# Side-chain swaps in a nanobody against Photobacterium single-stranded DNA-binding protein

The target is single-stranded DNA-binding protein from Photobacterium.

Target sequence: MIVLARINDKDDIEKKTNTNTNTGESRDSGIVKLQLFNPSEVVEARISPELWDAFGGGSDLVKLIDKKVEFKIQHVERSFAGDGGKHVSFSGYHLLGIPTLEAKA

Starting nanobody, numbered sequentially along the chain: EVQLLESGGGEVQPGGSLRLSCAASGSTQDEYFDSWYRQAPGKQREWVSTILDDGTTLYAESVKGRFTISRDNAKNTLYLQMSSLRAEDTAVYYCARIEFPGVSSDAKKTYWGQGTLVTVKP

Co-folded model of the target and the binder:
Amino acid sequence: MIVLARINDKDDIEKKTNTNTNTGESRDSGIVKLQLFNPSEVVEARISPELWDAFGGGSDLVKLIDKKVEFKIQHVERSFAGDGGKHVSFSGYHLLGIPTLEAKA
Amino acid sequence: EVQLLESGGGEVQPGGSLRLSCAASGSTQDEYFDSWYRQAPGKQREWVSTILDDGTTLYAESVKGRFTISRDNAKNTLYLQMSSLRAEDTAVYYCARIEFPGVSSDAKKTYWGQGTLVTVKP
């Protein structure tokens, strides 16, 4: 889905680093807090390693701070079998693409 | 490929405590769930606890208030602090990781450790 949102501050852009302790190889990914409007709320969206790299390691997101832009996000459910084999489900948002600076053409 | 190695199992008296460790290596995946499962002899494997990559923790009803799951992300190591142990906690304890390499679940991969035995003496 597409949401109109704002990144309020650089602290709302978080880098996550995961390191393979056998090889020393690392991959960076991210999380961004998006301020929505109507209703006003903040949601977190995950940023895949591939997309994080496409954002210049987060630098392109910093350029969007204080700008209302359209973000493409997806609601994703993850689950596992818990007590008595009952599924336990969690949901969250994933950022799907590079946001545009043009909210409307 | 993810490799999981449990340690810290052993014998303990009822009411005692143990801390299990699970060292994970071989992956840079950013979205995953880490879990403990256990299997008593002749029984099906049962879920004990899960920690999400954001730190959210969940517990089976039978262990709530007695067991604590935690993770040290810098060491990529999962822990299970067990206290107030009972005879029914006797089992082989397995750590598991479910990795999610993208928004699609088609590539979901589950990895298991070899297990560590916990024996609570009657």

Every structure and outcome here comes from a prediction model, and nothing has been measured.

## Asp53→Glu + Phe100→Arg

With Asp53→Glu + Phe100→Arg, predicted affinity decreases sharply. In the starting nanobody, our first reference, Asp53 in CDR2 forms a salt bridge with target Arg46, and Phe100 in CDR3 rests against target Arg78. The candidate cannot be placed reliably, so its contacts are unknown. Glutamate may overshoot the salt bridge, or the new arginine may repel Arg78. The reference stands.

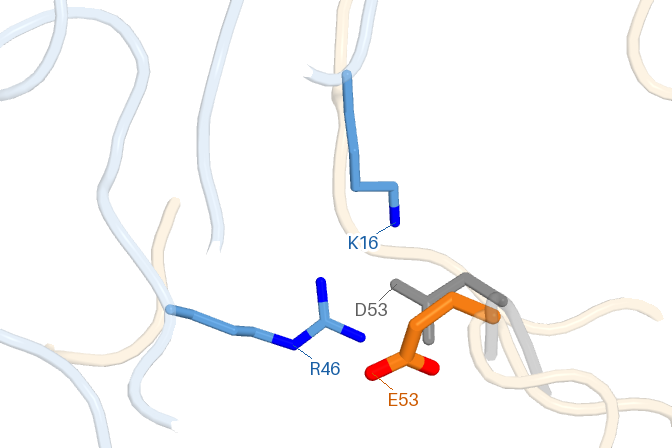
Asp53→Glu laid onto the reference pose, with the old side chain gray, the new one orange, and target Lys16 and Arg46 blue. Only one of the repeated predictions is pictured each time, with dashes for its possible hydrogen bonds; the text follows the consensus of the predictions, so the two can differ.

## Asp30→Thr + Leu52→Lys

Asp30→Thr + Leu52→Lys is predicted to strengthen binding. In CDR1, Asp30 lies against target Ser29 and Pro49. Threonine gives up Pro49 but hydrogen-bonds to Ser29 and, through its backbone, to target Lys16. In CDR2, Lys52 keeps leucine's contact with target Phe90, plausibly using its long hydrocarbon stem. Binder Phe33 also picks up target Ser79 and Phe90, though some packing is lost elsewhere. Both swaps enter the reference.

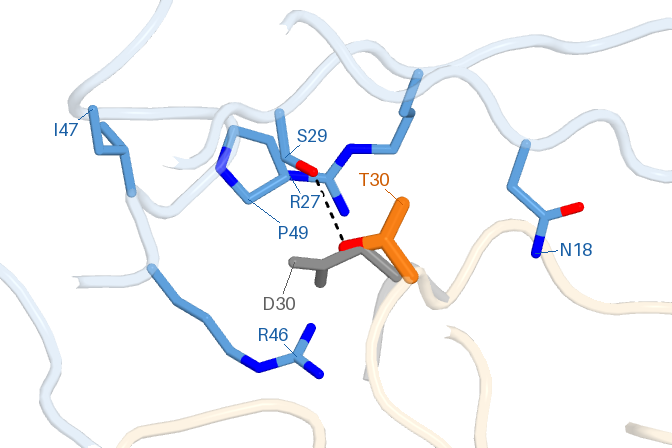
Asp30→Thr beside target Ser29, Arg46 and Pro49.

## Gly26→Tyr + Val103→Ser

Gly26→Tyr + Val103→Ser brings a large predicted loss. In the reference, the backbone of CDR1's Gly26 hydrogen-bonds to target Asn20, while CDR3's Val103 sits against target Gln74 and His94. No dependable pose emerges for the candidate. Tyrosine could disturb a backbone shape that suits glycine, and serine offers less nonpolar surface than valine. Neither swap is kept.

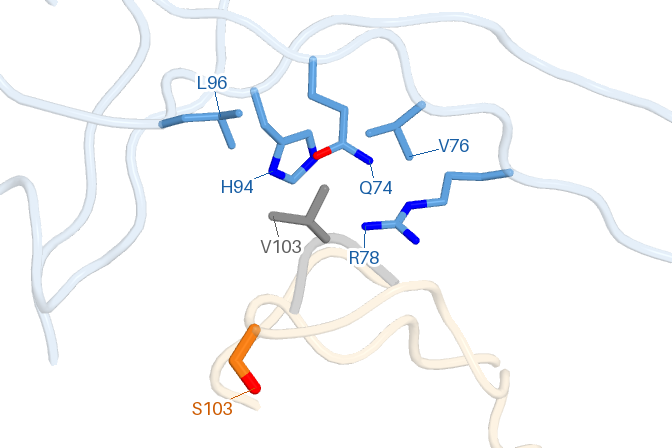
Val103→Ser laid onto the reference pose, near target Gln74, Val76 and His94.

## Ser27→Ile + Asp53→Lys

With Ser27→Ile + Asp53→Lys, predicted affinity decreases steeply. Ser27 in CDR1 only grazes target Asn18 to Asn20, but binder Asp53 forms salt bridges with target Lys16 and Arg46 in this reference. A lysine would face those positive charges with one of its own. Repulsion is a reasonable guess, although the modelled complex is too uncertain to show it. The reference is unchanged.

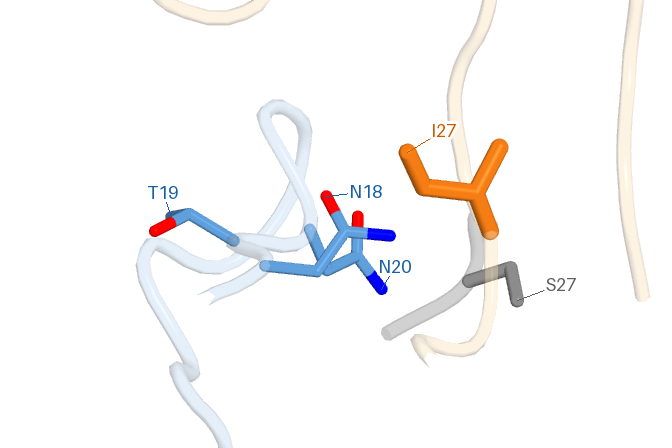
Ser27→Ile superimposed on the reference pose beside target Asn18, Thr19 and Asn20.

## Ile98→Leu + Val103→Leu

The CDR3 pair Ile98→Leu + Val103→Leu is predicted to weaken binding greatly. Residue 98 still touches target Phe80. Residue 103 keeps target His94, trades Gln74 for Leu96, and loses its backbone hydrogen bond to Arg78. Farther away, binder Glu31 loses a salt bridge to target Arg46, and binder Tyr37 a hydrogen bond to target Ala81. Small changes in shape seem able to unsettle distant contacts, and the pair is dropped.

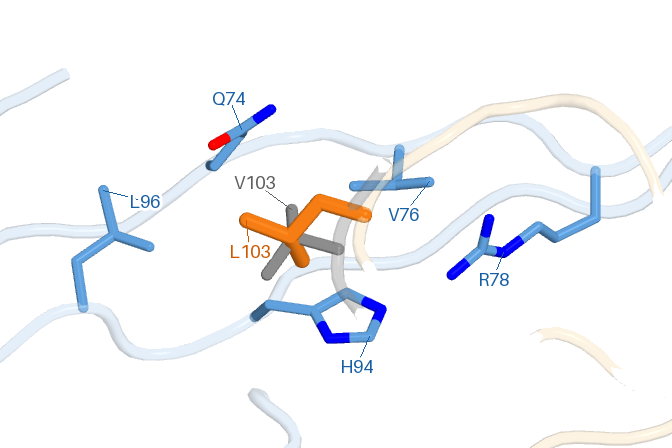
Val103→Leu among target Gln74, Arg78, His94 and Leu96.

## Asp53→Gln + Gly102→Gln

Asp53→Gln + Gly102→Gln produces a large predicted loss. Glutamine at 53 removes the charge that pairs with target Lys16 and Arg46. At 102 in CDR3, it adds a side chain where glycine's backbone hydrogen-bonds to target Arg78. Either could be costly, and there is no trustworthy pose to separate them. The reference stays.

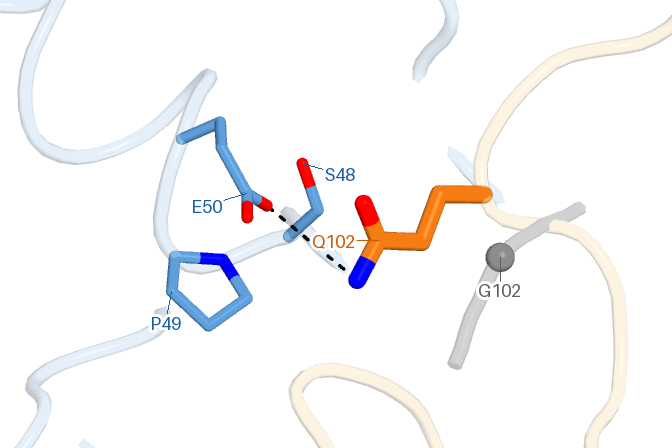
Gly102→Gln with target Ser48, Pro49 and Glu50.

## Thr30→Asp

With Thr30→Asp alone, predicted affinity increases. The hydrogen bonds to target Lys16 and Ser29 go, contact with target Pro49 returns, and binder Thr28 settles against target Asn18. Aspartate's charge may suit a region near target Arg46, though it forms no salt bridge there.

This candidate becomes the reference. It differs from the start only by Lys52, so that swap is a predicted gain in its own right.

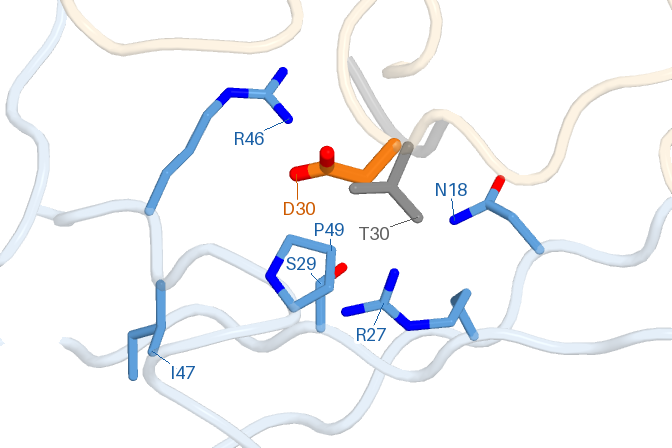
Thr30→Asp near target Asn18, Ser29 and Pro49.

## Asp53→Arg + Gly102→Pro

For Asp53→Arg + Gly102→Pro, the predicted loss is severe. Arginine puts a positive charge where aspartate pairs with target Arg46. Proline restricts the CDR3 backbone at the very residue that hydrogen-bonds to target Arg78. Charge repulsion and a distorted loop are both plausible, but the candidate has no convincing placement in which to check either. Neither swap goes forward.

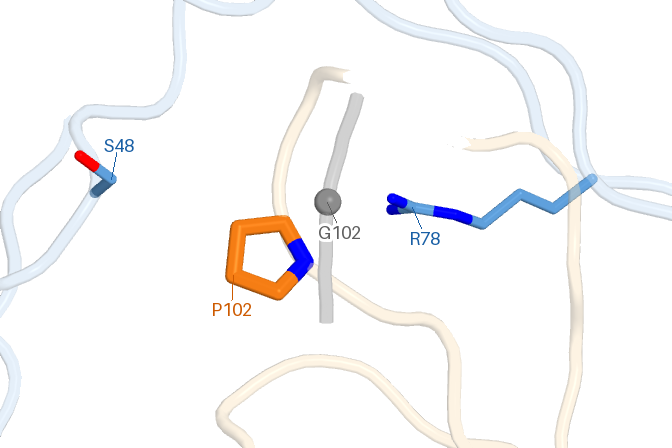
Gly102→Pro with target Ser48 and Arg78.

## Ser27→His + Asp30→Ser

Ser27→His + Asp30→Ser is predicted to weaken binding substantially. His27 engages the target more than serine does, hydrogen-bonding to Asn18 and the backbone of Asn20. Binder Ser30 hydrogen-bonds to target Ser29 but loses aspartate's packing. Meanwhile, binder Ser25 releases target Asn22, and binder Gly26 switches from target Asn20 to Thr21. The new bonds may come at the expense of the loop's overall fit. Both swaps are discarded.

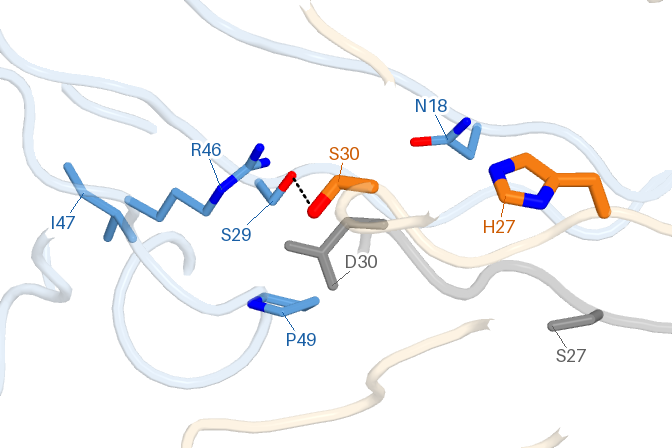
Ser27→His and Asp30→Ser near target Asn18, Ser29 and Pro49.

## Phe33→Ile + Val103→Leu

Phe33→Ile + Val103→Leu yields a predicted gain. In CDR1, the smaller Ile33 lets go of target Arg78 and Ser79 but stays against Phe80 and Phe90, natural partners for a branched hydrocarbon. Binder Leu103 holds target Val76 and His94 while giving up Gln74, and binder Phe100 now also reaches target Phe90.

Both swaps join the reference. Val103→Leu also appears in a large predicted loss alongside Ile98→Leu, so the accompanying swap or the background evidently matters, and neither swap here can take sole credit.

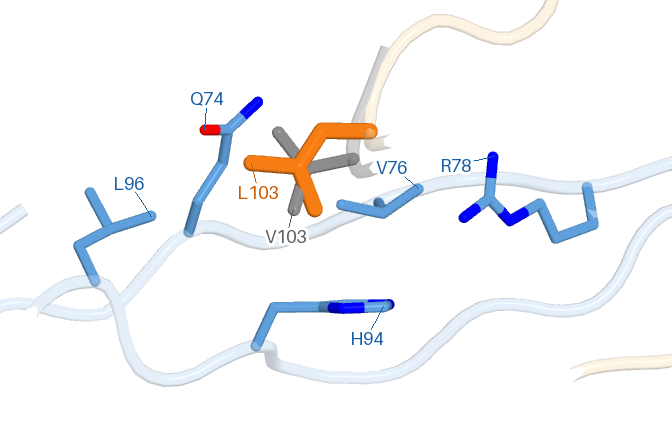
Val103→Leu beside target Gln74, Val76 and His94.

## Thr28→His + Leu103→Phe

After Thr28→His + Leu103→Phe, predicted affinity decreases greatly. CDR1's Thr28 nestles against two target stretches, Asn18 to Asn20 and Glu25 to Arg27. Histidine keeps most of this and hydrogen-bonds to the backbone of Asn18, but binder Ser25 loses its bond to target Asn22. Binder Phe103 retains target His94 while leaving Val76 for Arg46, Ile47 and Ser48. One or both rings may be too bulky for the original fit. The reference holds.

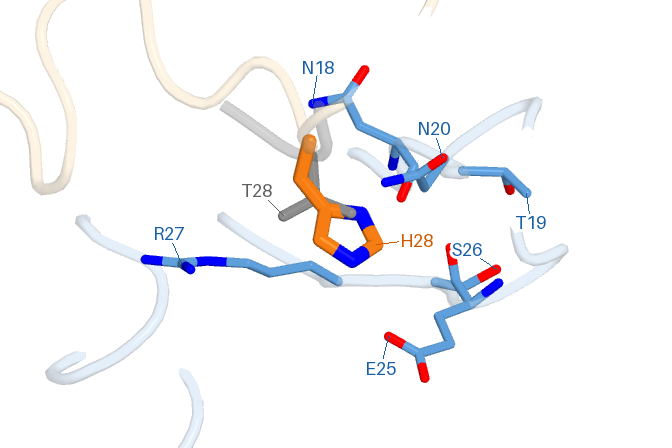
Thr28→His against target Asn18 to Asn20 and Glu25 to Arg27.

## Phe100→Lys + Gly102→Tyr

Phe100→Lys + Gly102→Tyr is predicted to weaken binding drastically. Both original residues engage target Arg78, Gly102 through its backbone and Phe100 by packing that extends to target Phe90. Lysine would bring a like charge toward the arginine, and tyrosine may crowd the loop. These remain guesses, since the candidate's position on the target is uncertain. The pair is set aside.

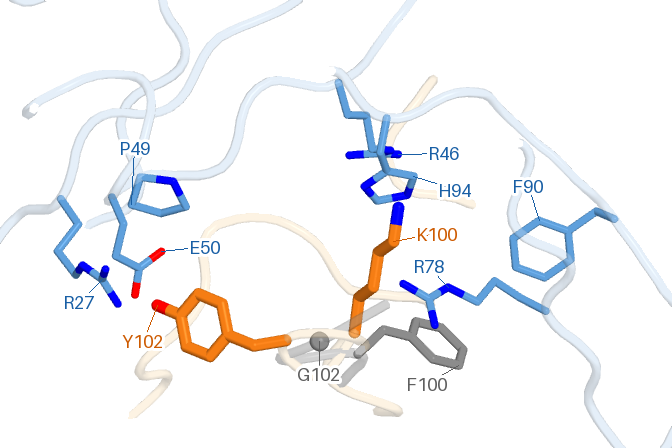
Phe100→Lys and Gly102→Tyr overlaid on the reference pose, with target Arg46, Arg78 and Phe90.

## Thr50→Tyr + Asp53→Tyr

The CDR2 swaps Thr50→Tyr + Asp53→Tyr give a heavy predicted loss. Thr50 already touches target Phe80, so there may be little room for a ring. Tyrosine at 53 cannot supply the negative charge for a salt bridge with target Arg46. No reliable complex is available to show what replaces these contacts, and both original residues stay.

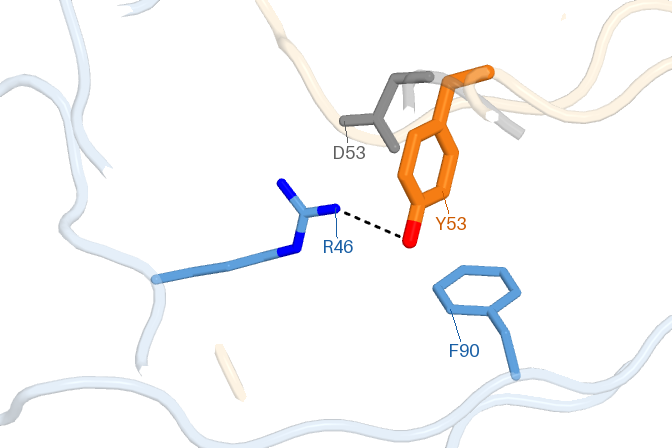
Asp53→Tyr with target Arg46 and Phe90.

## Phe100→Gln + Ser105→Trp

With Phe100→Gln + Ser105→Trp, predicted affinity decreases by a wide margin. Glutamine removes the aromatic ring that lies against target Arg78 and Phe90. Ser105 in CDR3 only brushes Arg78, and tryptophan would need much more space there. Lost packing or added bulk could be responsible, but the new contacts cannot be read with confidence. The reference remains.

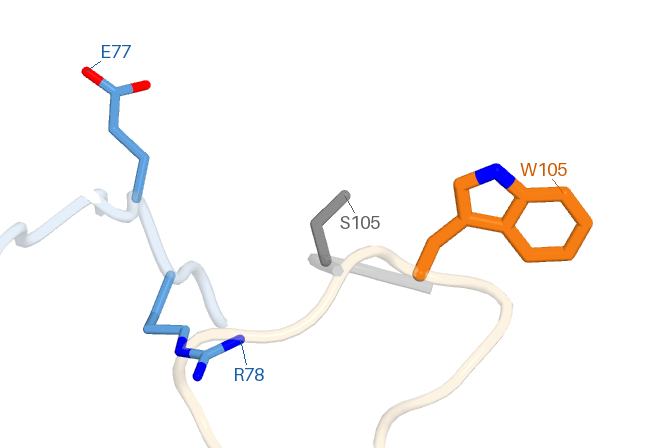
Ser105→Trp laid onto the reference pose, near target Glu77 and Arg78.

## Lys52→Leu + Leu58→Tyr

Lys52→Leu + Leu58→Tyr is predicted to strengthen binding. Both positions are in CDR2. Residue 52 touches target Phe90 either way, while Tyr58 keeps target Phe80 and extends to Val88. Elsewhere, binder Gln3 gains a hydrogen bond to target Asn22, and binder Glu31 loses one to target His94.

Because the earlier comparison favors lysine over leucine at 52, tyrosine's wider coverage of this nonpolar patch is the likelier explanation, though it is not tested alone. This candidate becomes the reference.

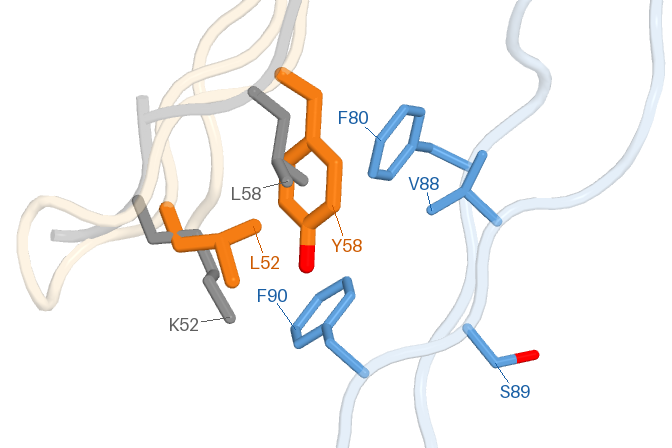
Lys52→Leu and Leu58→Tyr beside target Phe80, Val88 and Phe90.

## Gln29→Tyr

Gln29→Tyr results in a predicted loss. Gln29 in CDR1 makes only glancing contact with target Asn18, and tyrosine does little more, skimming Asn18 and Arg27. Binder Glu31 regains its hydrogen bond to target His94, but binder Thr28 comes away from target Glu25 and Ser26. The ring may disturb its well-seated neighbor while adding little of its own. The swap is not kept.

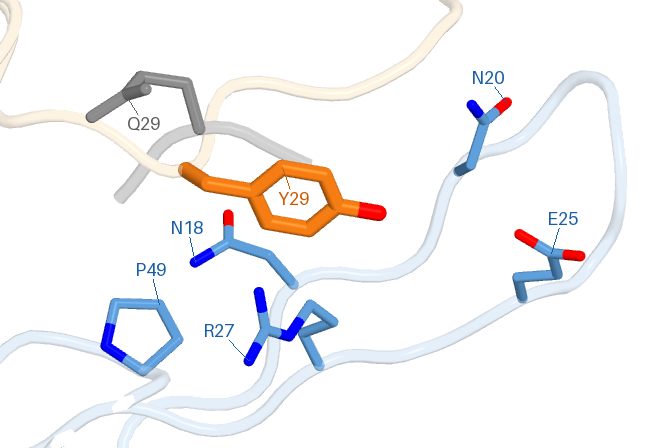
Gln29→Tyr near target Asn18, Glu25 and Arg27.

## Phe33→Ile + Leu58→Tyr + Val103→Leu

The best design overall differs from the start by Phe33→Ile + Leu58→Tyr + Val103→Leu. Its predicted affinity is far higher, and its interface is modelled with confidence.

Final nanobody: EVQLLESGGGEVQPGGSLRLSCAASGSTQDEYIDSWYRQAPGKQREWVSTILDDGTTYYAESVKGRFTISRDNAKNTLYLQMSSLRAEDTAVYYCARIEFPGLSSDAKKTYWGQGTLVTVKP

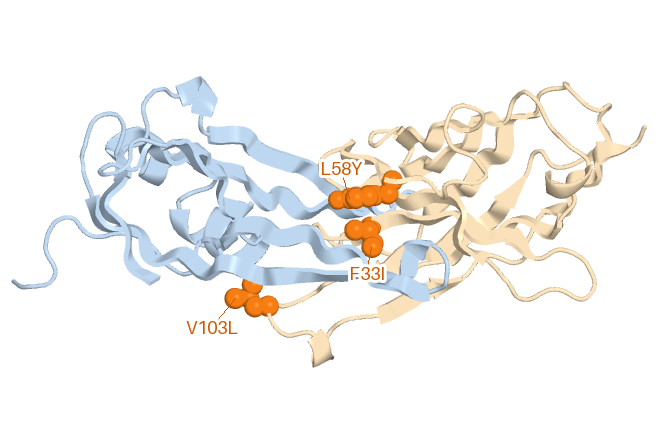
The whole final complex, with the target pale blue, the binder pale orange, and the side chains that differ from the start as orange spheres.

## What this target wants from a binder

The predictions favor well-fitted coverage of the nonpolar patch at target Phe80, Val88 and Phe90. The binder supplies it with branched Ile33 and Leu52, compact Thr50, and aromatic Trp47 and Tyr58. Position 52 also accepts lysine.

Two target arginines appear to anchor the interface. Arg46 pairs with a short acidic side chain, binder Asp53. Arg78 takes a salt bridge from binder Glu31, aromatic packing from Phe100 and a backbone hydrogen bond from Gly102. Every candidate that replaces Asp53, Phe100 or Gly102 shows a large predicted loss, although each carries a second swap. At binder position 103, the favored designs have a medium aliphatic residue, valine or leucine, against target His94.

In CDR1, the predictions favor Gly26 and a compact Thr28 beside target Asn20, with aspartate preferred to threonine at 30. They argue against positive charges facing the two arginines, and against new rings at binder positions 26 to 29, 50 and 102. Extra hydrogen bonds do not guarantee a predicted gain, especially when existing packing is given up to make them.